Interviewer: The target is a bacterial CGGC domain-containing protein: MIKKKYIIVIQCHIVKEYCSGFLCEHTFNKRVDCFSCYDSNNNLRFLSITCGGCCGRSTLRKLQDFISQAEAREKIIKNEIVVHLSSCVSFESFHGPECPHKEYISKIITEKAGLDLVYGSRLSPITEARRKKNIYKTR

The starting design is a 63-residue minibinder: GKEERAQALKAFLTHQFMEQSFRQFGDKFDSLDAMGRSPEYQEARREFERFLERALKEFLANN

Co-folded model of the target and the binder:
Amino acid sequence: MIKKKYIIVIQCHIVKEYCSGFLCEHTFNKRVDCFSCYDSNNNLRFLSITCGGCCGRSTLRKLQDFISQAEAREKIIKNEIVVHLSSCVSFESFHGPECPHKEYISKIITEKAGLDLVYGSRLSPITEARRKKNIYKTR
Amino acid sequence: GKEERAQALKAFLTHQFMEQSFRQFGDKFDSLDAMGRSPEYQEARREFERFLERALKEFLANN
Repeated sequence: MIKKKYIIVIQCHIVKEYCSGFLCEHTFNKRVDCFSCYDSNNNLRFLSITCGGCCGRSTLRKLQDFISQAEAREKIIKNEIVVHLSSCVSFESFHGPECPHKEYISKIITEKAGLDLVYGSRLSPITEARRKKNIYKTR
Repeated sequence: GKEERAQALKAFLTHQFMEQSFRQFGDKFDSLDAMGRSPEYQEARREFERFLERALKEFLANN
């Protein structure tokens, strides 16, 4: 497996008007929830962006900008980057249904930007308990 | 195609629900977690889901 140098978390544009995004970064720094597969590597970096709110078209521009600058300035290549679609995009939760553009954004990430994709970020214990009871859709 | 237009309608209505519900409830609670746990928001969400199901069925039946 190629060692990752950068994690990009894509967060829901609508949710981010009311959410600081702190828990996505906090759970990454603790290597818990959907970030538990990463070692406590001080060289692994975190960047959050929103989907842009327009069915995901802005997502591609943002990812292409990141890829171009990361390659030019730090020689980071695509297989050293992984994208997490945050839990607010990927899963049904207390904040609302899963994003209706999830499938389209996933294709943008994997097919057009050419990056590895993981669903999820912070996992609320209450939301996970309700998923186990089939109250919310699982990932 | 008809299925593509149905998916566009679903996305449009879902997006409107999220914006409207956050505007309606977002300032009434100290956090999004508190809003999400509230009976008021959960009932609004269930009502939207029933409305969406009916709207999509009607769209597909008429197109």

Which part of the target are we looking at?

Designer: The site centres on a target loop running from Glu92 to His101. Around it lie the target's helical residues Ile14, Val15, Tyr18, Ile126 and Arg130, and loop residues including Cys19, Arg122 and Tyr136. Every structure and outcome here is a computed prediction, not a laboratory measurement. The starting design, our first reference, has no reliable placement on the target.

Interviewer: Can I order the binder edits Gly36Tyr and Arg37Gln without worrying about losing binding?

Designer: No, predicted binding drops. These edits add a ring to helix 2 and remove a positive charge. Neither design docks convincingly, so contacts cannot explain the loss.

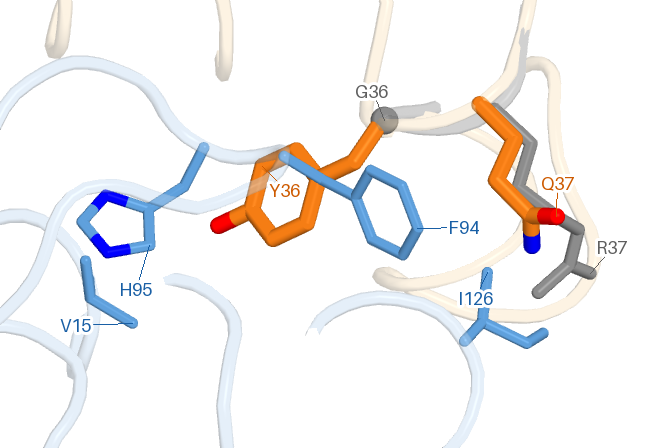
Gly36Tyr and Arg37Gln, with old side chains in gray, new ones in orange, and target Val15, Phe94, His95 and Ile126 in blue. In every panel, a dashed line is a polar contact in that particular model; some don't hold up in repeat predictions, and the text doesn't count them.

Interviewer: Before I put His15Phe, Phe22Asn and Leu32Asn on the order sheet, do they hurt binding?

Designer: Yes, binding is predicted to suffer. Helix 1 gains one phenyl ring and loses another, while a helix 2 leucine turns polar. This mutant also lacks a dependable pose, leaving the cause open.

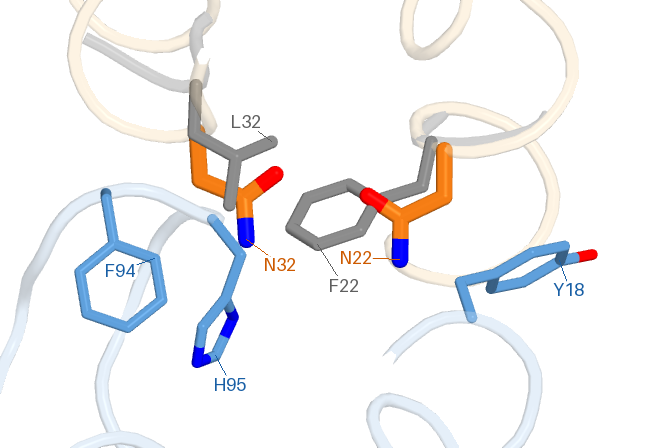
Leu32Asn and Phe22Asn with target Tyr18, Phe94 and His95, the old binder laid onto the new pose.

Interviewer: If the reference acquires Gln7Leu and Leu32Ile, which way does binding move?

Designer: Upward, the predictions say, and a defined pose emerges. Leu7 in binder helix 1 rests on target Pro100, and Ile32 in helix 2 meets target Tyr18, Cys19 and His95. Nonpolar contacts at two separate spots may settle the binder, though neither edit can be credited alone. This mutant becomes the reference.

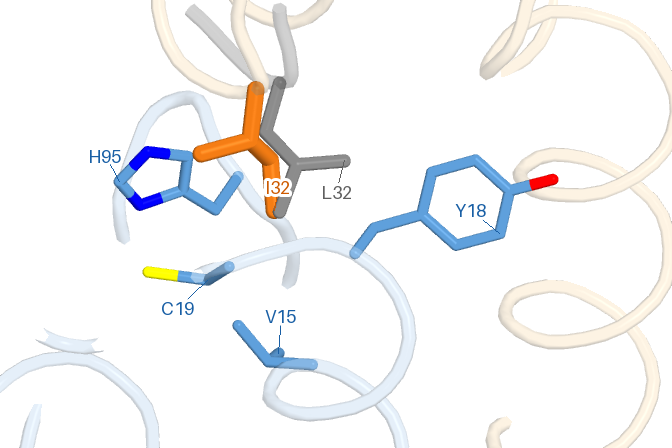
Leu32Ile with target Val15, Tyr18, Cys19 and His95.

Interviewer: Is the Ala11Leu, Asp33Tyr mutant better, worse or the same as the reference?

Designer: Far worse in the prediction, with no trustworthy pose. In the reference, binder Ala11 sits against target Pro100 and His101, where leucine may be too bulky. Binder Asp33 touches the target's Phe94, hydrogen-bonds to its His95 and forms a salt bridge with its Arg122. Neutral tyrosine cannot keep that charge pair.

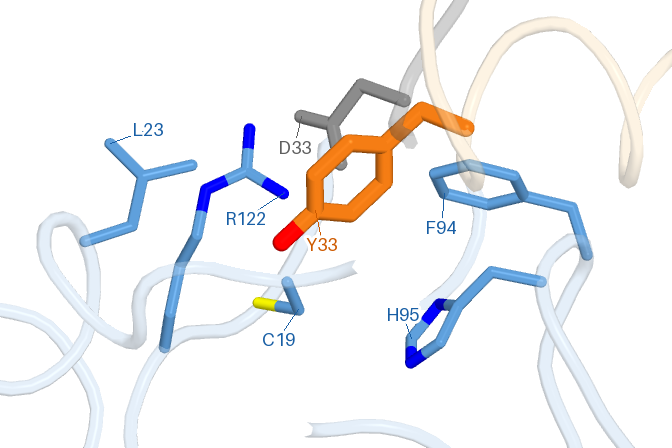
Asp33Tyr with target Phe94, His95 and Arg122.

Interviewer: Can I safely order Phe22Tyr with Arg45Ser?

Designer: No, binding is expected to fall, and the placement becomes uncertain. Binder Phe22 lies on target Ile14, Val15 and Tyr18, a greasy patch where a hydroxyl may be costly to bury. Arg45, in binder helix 3, pairs with target Glu92 and hydrogen-bonds to the loop's backbone. Serine is probably too short to replace it.

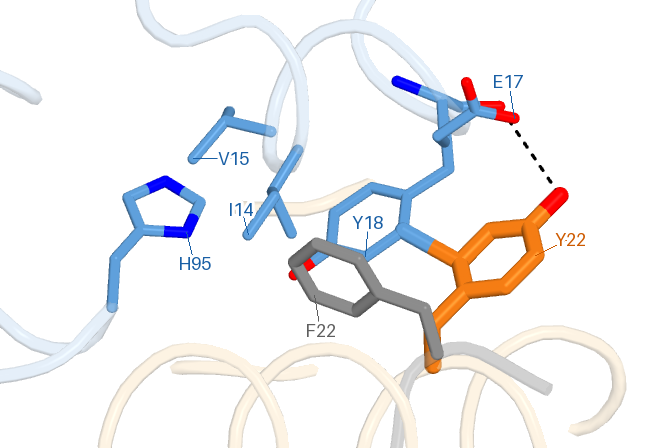
Phe22Tyr with target Ile14, Val15 and Tyr18.

Interviewer: Before I order Thr14Asp with Arg23Phe, does that pair hurt?

Designer: Yes, predicted binding suffers badly, and no clear pose remains. In the reference's helix 1, Thr14 leans on target Pro100, while Arg23 only grazes target Tyr18. A charge beside proline's nonpolar ring could be unfavorable, but the two effects cannot be separated.

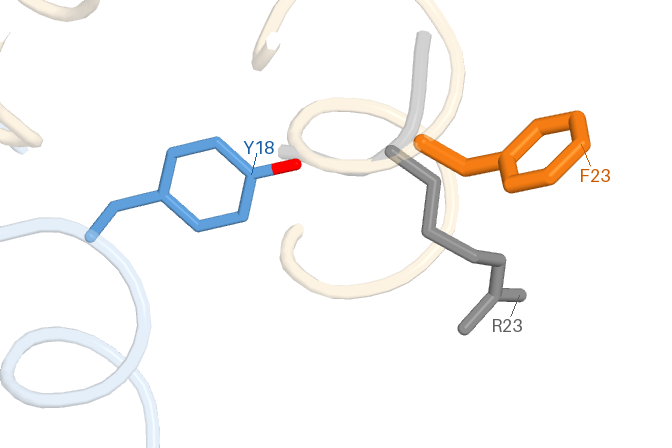
Arg23Phe with target Tyr18, the mutant laid onto the reference's pose.

Interviewer: Suppose the reference gains Arg37Glu, Arg45Phe and Phe51Asp. Where does binding go?

Designer: Sharply upward, as modelled. Binder position 45 gives up its salt bridge and hydrogen bonds, and its new ring lies against target Glu92, Gly96, Pro97 and Tyr136. A flat face plausibly suits that glycine-proline surface. Binder position 37 shifts from target Phe94 to Ile126, while 51 makes no lasting contact either way. The binder's unchanged Gln42 also gains contact with target Arg130 and a hydrogen bond to target Tyr136. All three edits enter the reference.

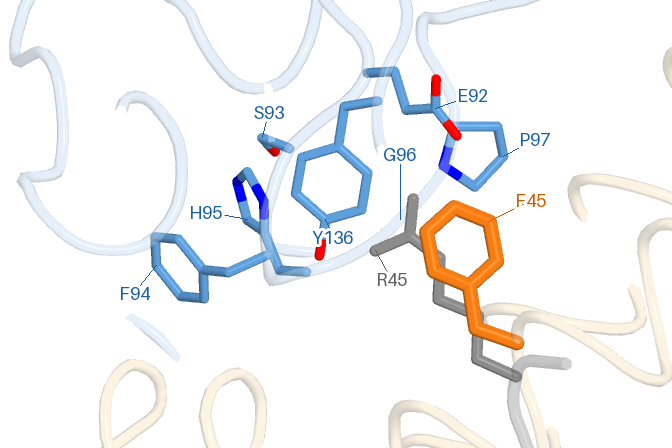
Arg45Phe with target Glu92, Gly96, Pro97 and Tyr136.

Interviewer: Is Phe22Met with Glu37Asp better, worse or the same?

Designer: Much worse, by prediction. Binder Met22 keeps target Tyr18 but loses Ile14 and Val15, suggesting that a flexible chain covers this patch less well than a ring. The binder's shorter Asp37 still reaches target Ile126.

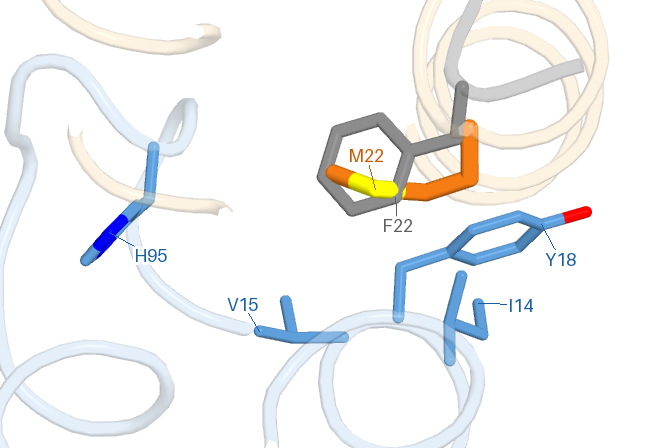
Phe22Met with target Ile14, Val15, Tyr18 and His95.

Interviewer: Can I order Met18Tyr with Glu49Phe and count on keeping binding?

Designer: No, computed binding falls steeply, and the pose is no longer reliable. Met18 in binder helix 1 touches target Ile14, where a rigid ring may not fit. Glu49 in helix 3 sits near the target's like-charged Glu92, but any relief from removing that repulsion fails to save the pair.

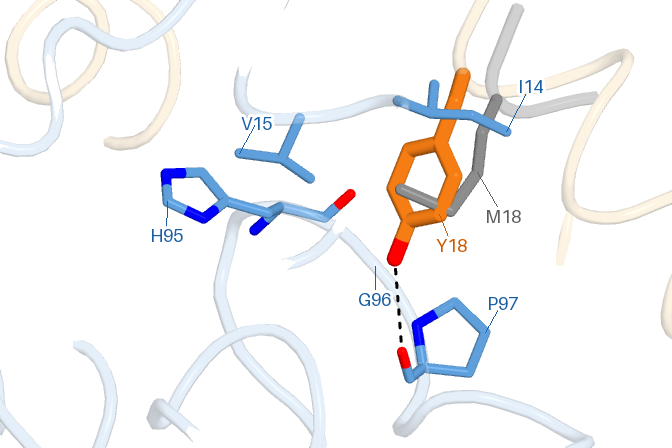
Met18Tyr with target Ile14, His95 and Pro97.

Interviewer: Before Met18Leu and Glu49Val go on the sheet, do they hurt?

Designer: Yes, the predicted loss is large. Binder Leu18 only brushes target Ile14, His95 and Pro97, so methionine's unbranched reach may matter. Binder Val49 removes the like-charge pairing with target Glu92 but offers no consistent contact in return.

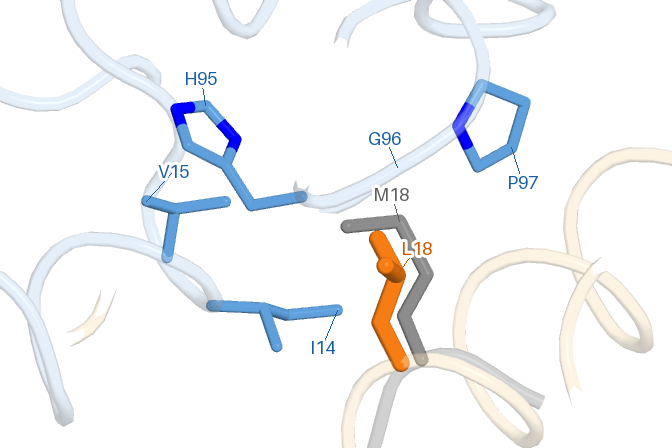
Met18Leu with target Ile14, His95 and Pro97.

Interviewer: With Arg23Glu and Glu37Lys, which direction would binding take?

Designer: Far downward, in the prediction, and the docking becomes unclear. Both edits reverse a charge. In the reference, binder Arg23 skims target Tyr18 and binder Glu37 rests on target Ile126. That target helix also carries Arg130, so a positive charge may be unwelcome, though the contacts do not establish it.

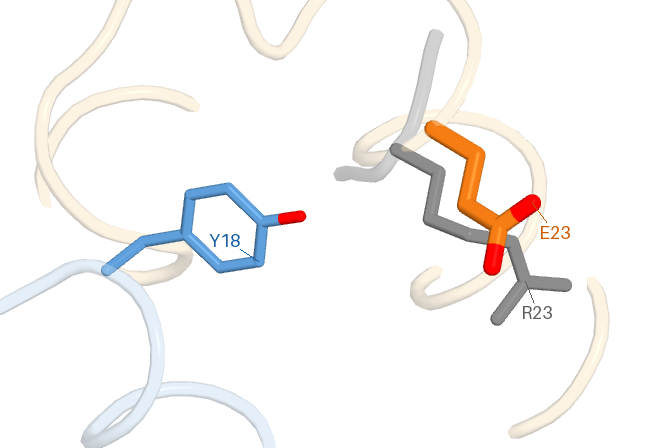
Arg23Glu with target Tyr18, the mutant laid onto the reference's pose.

Interviewer: How does Gly36Asn with Glu49Lys compare with the reference?

Designer: It is predicted to be far worse. Yet binder Lys49 forms a salt bridge with target Glu92, and binder Phe48 gains contact with target Pro97. Binder position 36 trades its backbone hydrogen bond to target Arg130 for packing and a hydrogen bond at target Phe94. Perhaps a side chain there disturbs a close fit that glycine allows. New contacts alone do not guarantee improvement.

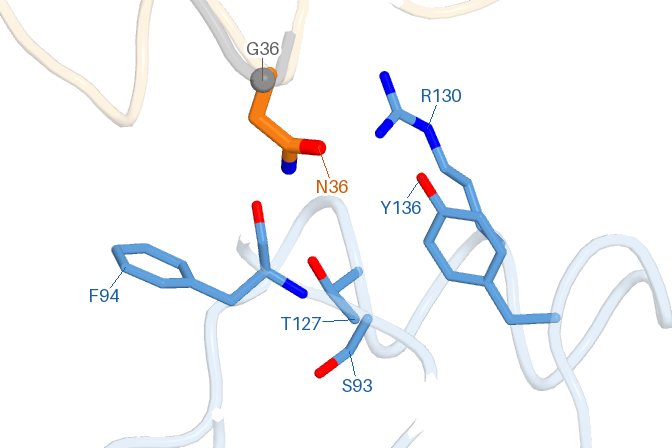
Gly36Asn with target Phe94, Arg130 and Tyr136.

Interviewer: Can I order Leu7Lys with Phe12Tyr without losing binding?

Designer: Yes, predicted binding holds about steady. By now binder Leu7 hardly reaches target Pro100, and lysine makes no stable contact, nor does either ring at binder position 12. A few contacts shift elsewhere, but both positions look peripheral. The reference stays as it is.

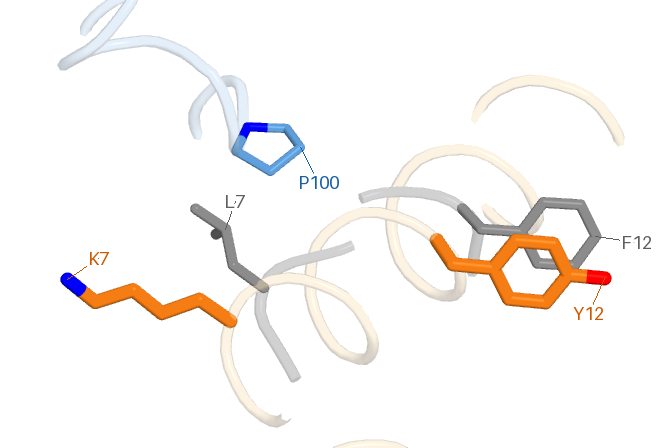
Leu7Lys and Phe12Tyr with target Pro100.

Interviewer: Before I add Glu19Tyr with Phe22Thr to the order, do they cost binding?

Designer: Yes, a great deal, as computed. Binder Tyr19 keeps the contact with target Ile14 and adds a hydrogen bond to target His13, and binder Met35 reaches target Tyr18. But binder Thr22 loses target Ile14 and Val15, just as methionine does. Uncovering that patch may outweigh the gains.

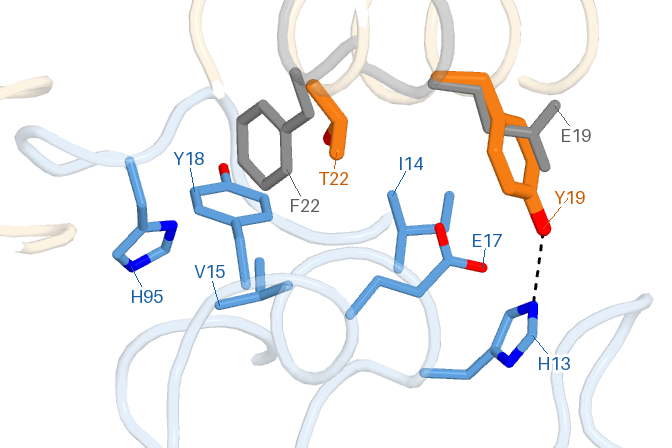
Phe22Thr and Glu19Tyr with target His13, Ile14, Val15 and Tyr18.

Interviewer: If the reference takes Arg23Lys, Tyr41His and Gln42Arg, where does binding move?

Designer: Downward, the predictions say. Binder Tyr41 and Gln42, in helix 3, hydrogen-bond to the target backbone at His95 and Phe94 respectively. Both bonds disappear, as does the one to target Tyr136, and binder Arg42 puts a positive charge near target Arg130, probably adding repulsion. Binder position 23 remains marginal.

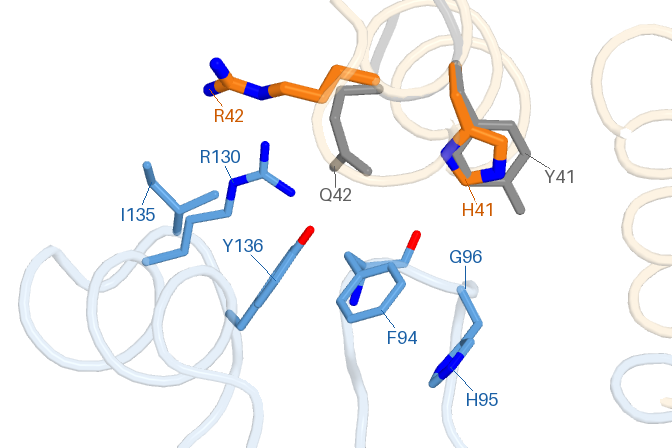
Gln42Arg and Tyr41His with target Phe94, His95, Arg130 and Tyr136.

Interviewer: Is the Tyr41Phe, Phe45Met mutant better, worse or the same?

Designer: Far worse, as modelled. Binder Phe41 still touches target His95 but lacks the hydroxyl to bond with its backbone. Binder Met45 keeps target Glu92, Gly96 and Pro97 but loses Tyr136. Either loss could matter, and a new hydrogen bond from binder Gln42 to target Arg130 does not compensate.

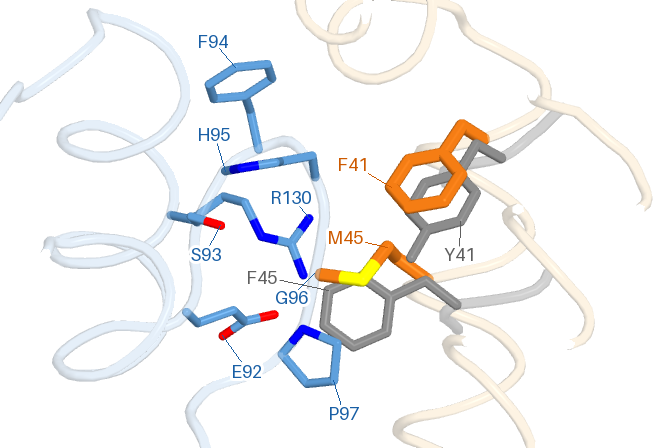
Phe45Met and Tyr41Phe with target Glu92, His95, Gly96 and Pro97.

Interviewer: Can I order Met18Arg, Glu19Asp and Asp33Asn without worry?

Designer: No, expected binding drops heavily, leaving no credible pose. Binder Met18 and Glu19 both lie against target Ile14, and the edits make one charged and the other shorter. Binder Asn33 lacks the charge that pairs with target Arg122. Any of these could contribute.

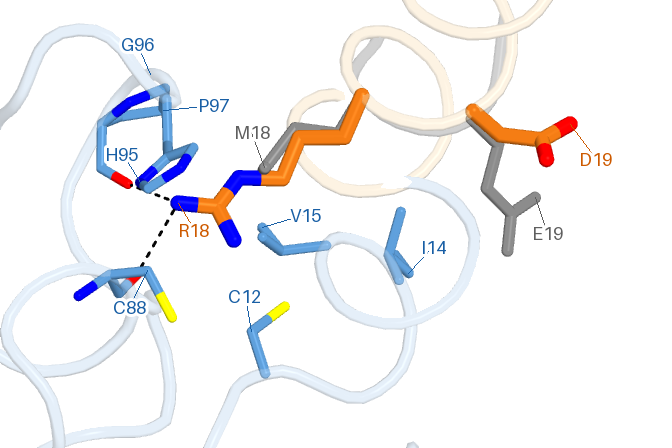
Met18Arg and Glu19Asp with target Ile14, Val15, His95 and Pro97.

Interviewer: Before I put His15Phe with Glu49Lys on the sheet, do they hurt binding?

Designer: No, they are predicted to help. Binder His15 touches only target Ile14, whereas phenylalanine also reaches target Cys99, Pro100 and His101. Binder Lys49 turns a like-charge pairing with target Glu92 into a salt bridge. Binder Phe48 gains target Pro97, while binder Ala11 loses target His101. Both edits also appear in earlier losing mutants, which suggests that their partners there are the trouble, though neither is tested alone. This mutant becomes the reference.

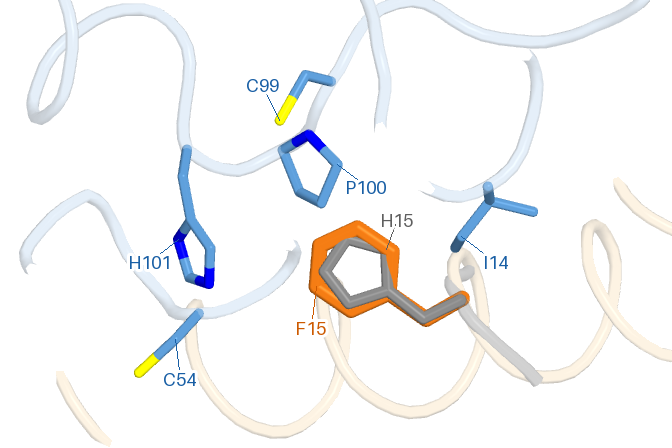
His15Phe with target Ile14, Cys99, Pro100 and His101.

Interviewer: Which design comes out best overall?

Designer: That one, carrying Gln7Leu, His15Phe, Leu32Ile, Arg37Glu, Arg45Phe, Glu49Lys and Phe51Asp. Its interface is confidently modelled, and its predicted binding is far better than the starting design's. Its sequence is: GKEERALALKAFLTFQFMEQSFRQFGDKFDSIDAMGESPEYQEAFREFKRDLERALKEFLANN

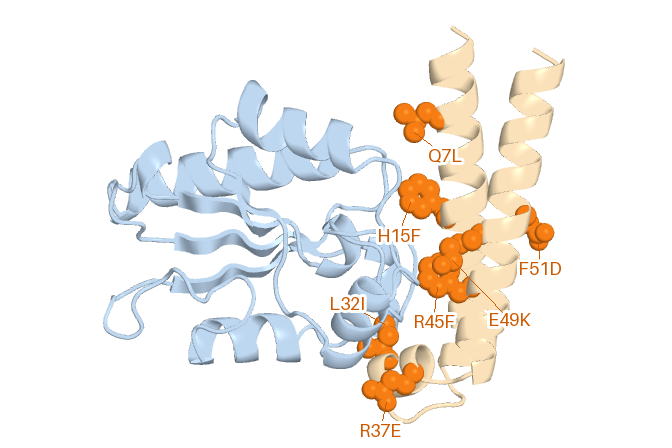
The whole final complex, with the target pale blue, the binder pale orange, and side chains that differ from the start as orange spheres.

Interviewer: So what does this target want from a binder?

Designer: The predictions favor nonpolar coverage from binder helix 1: Phe22 across target Ile14, Val15 and Tyr18, flexible Met18 between target Ile14 and Pro97, and Phe15 reaching target Cys99 through His101. The binder's small Ala11 and Thr14 sit against target Pro100. From the other helices, they favor Ile32 against target Cys19 and His95, Glu37 against target Phe94 and Ile126, and Phe45 across target Gly96, Pro97 and Tyr136.

They also favor matched polar groups. Binder Tyr41 and Gln42 hydrogen-bond to the target loop's backbone, an acid at binder position 33 pairs with target Arg122, and a base at 49 pairs with target Glu92.

Because the edits come in groups, the warnings are inferences. Every mutant replacing binder Phe22, Met18 or Asp33 fares worse. The predictions also discourage enlarging binder Gly36, removing the hydroxyl of binder Tyr41, and placing a positive charge beside target Arg130.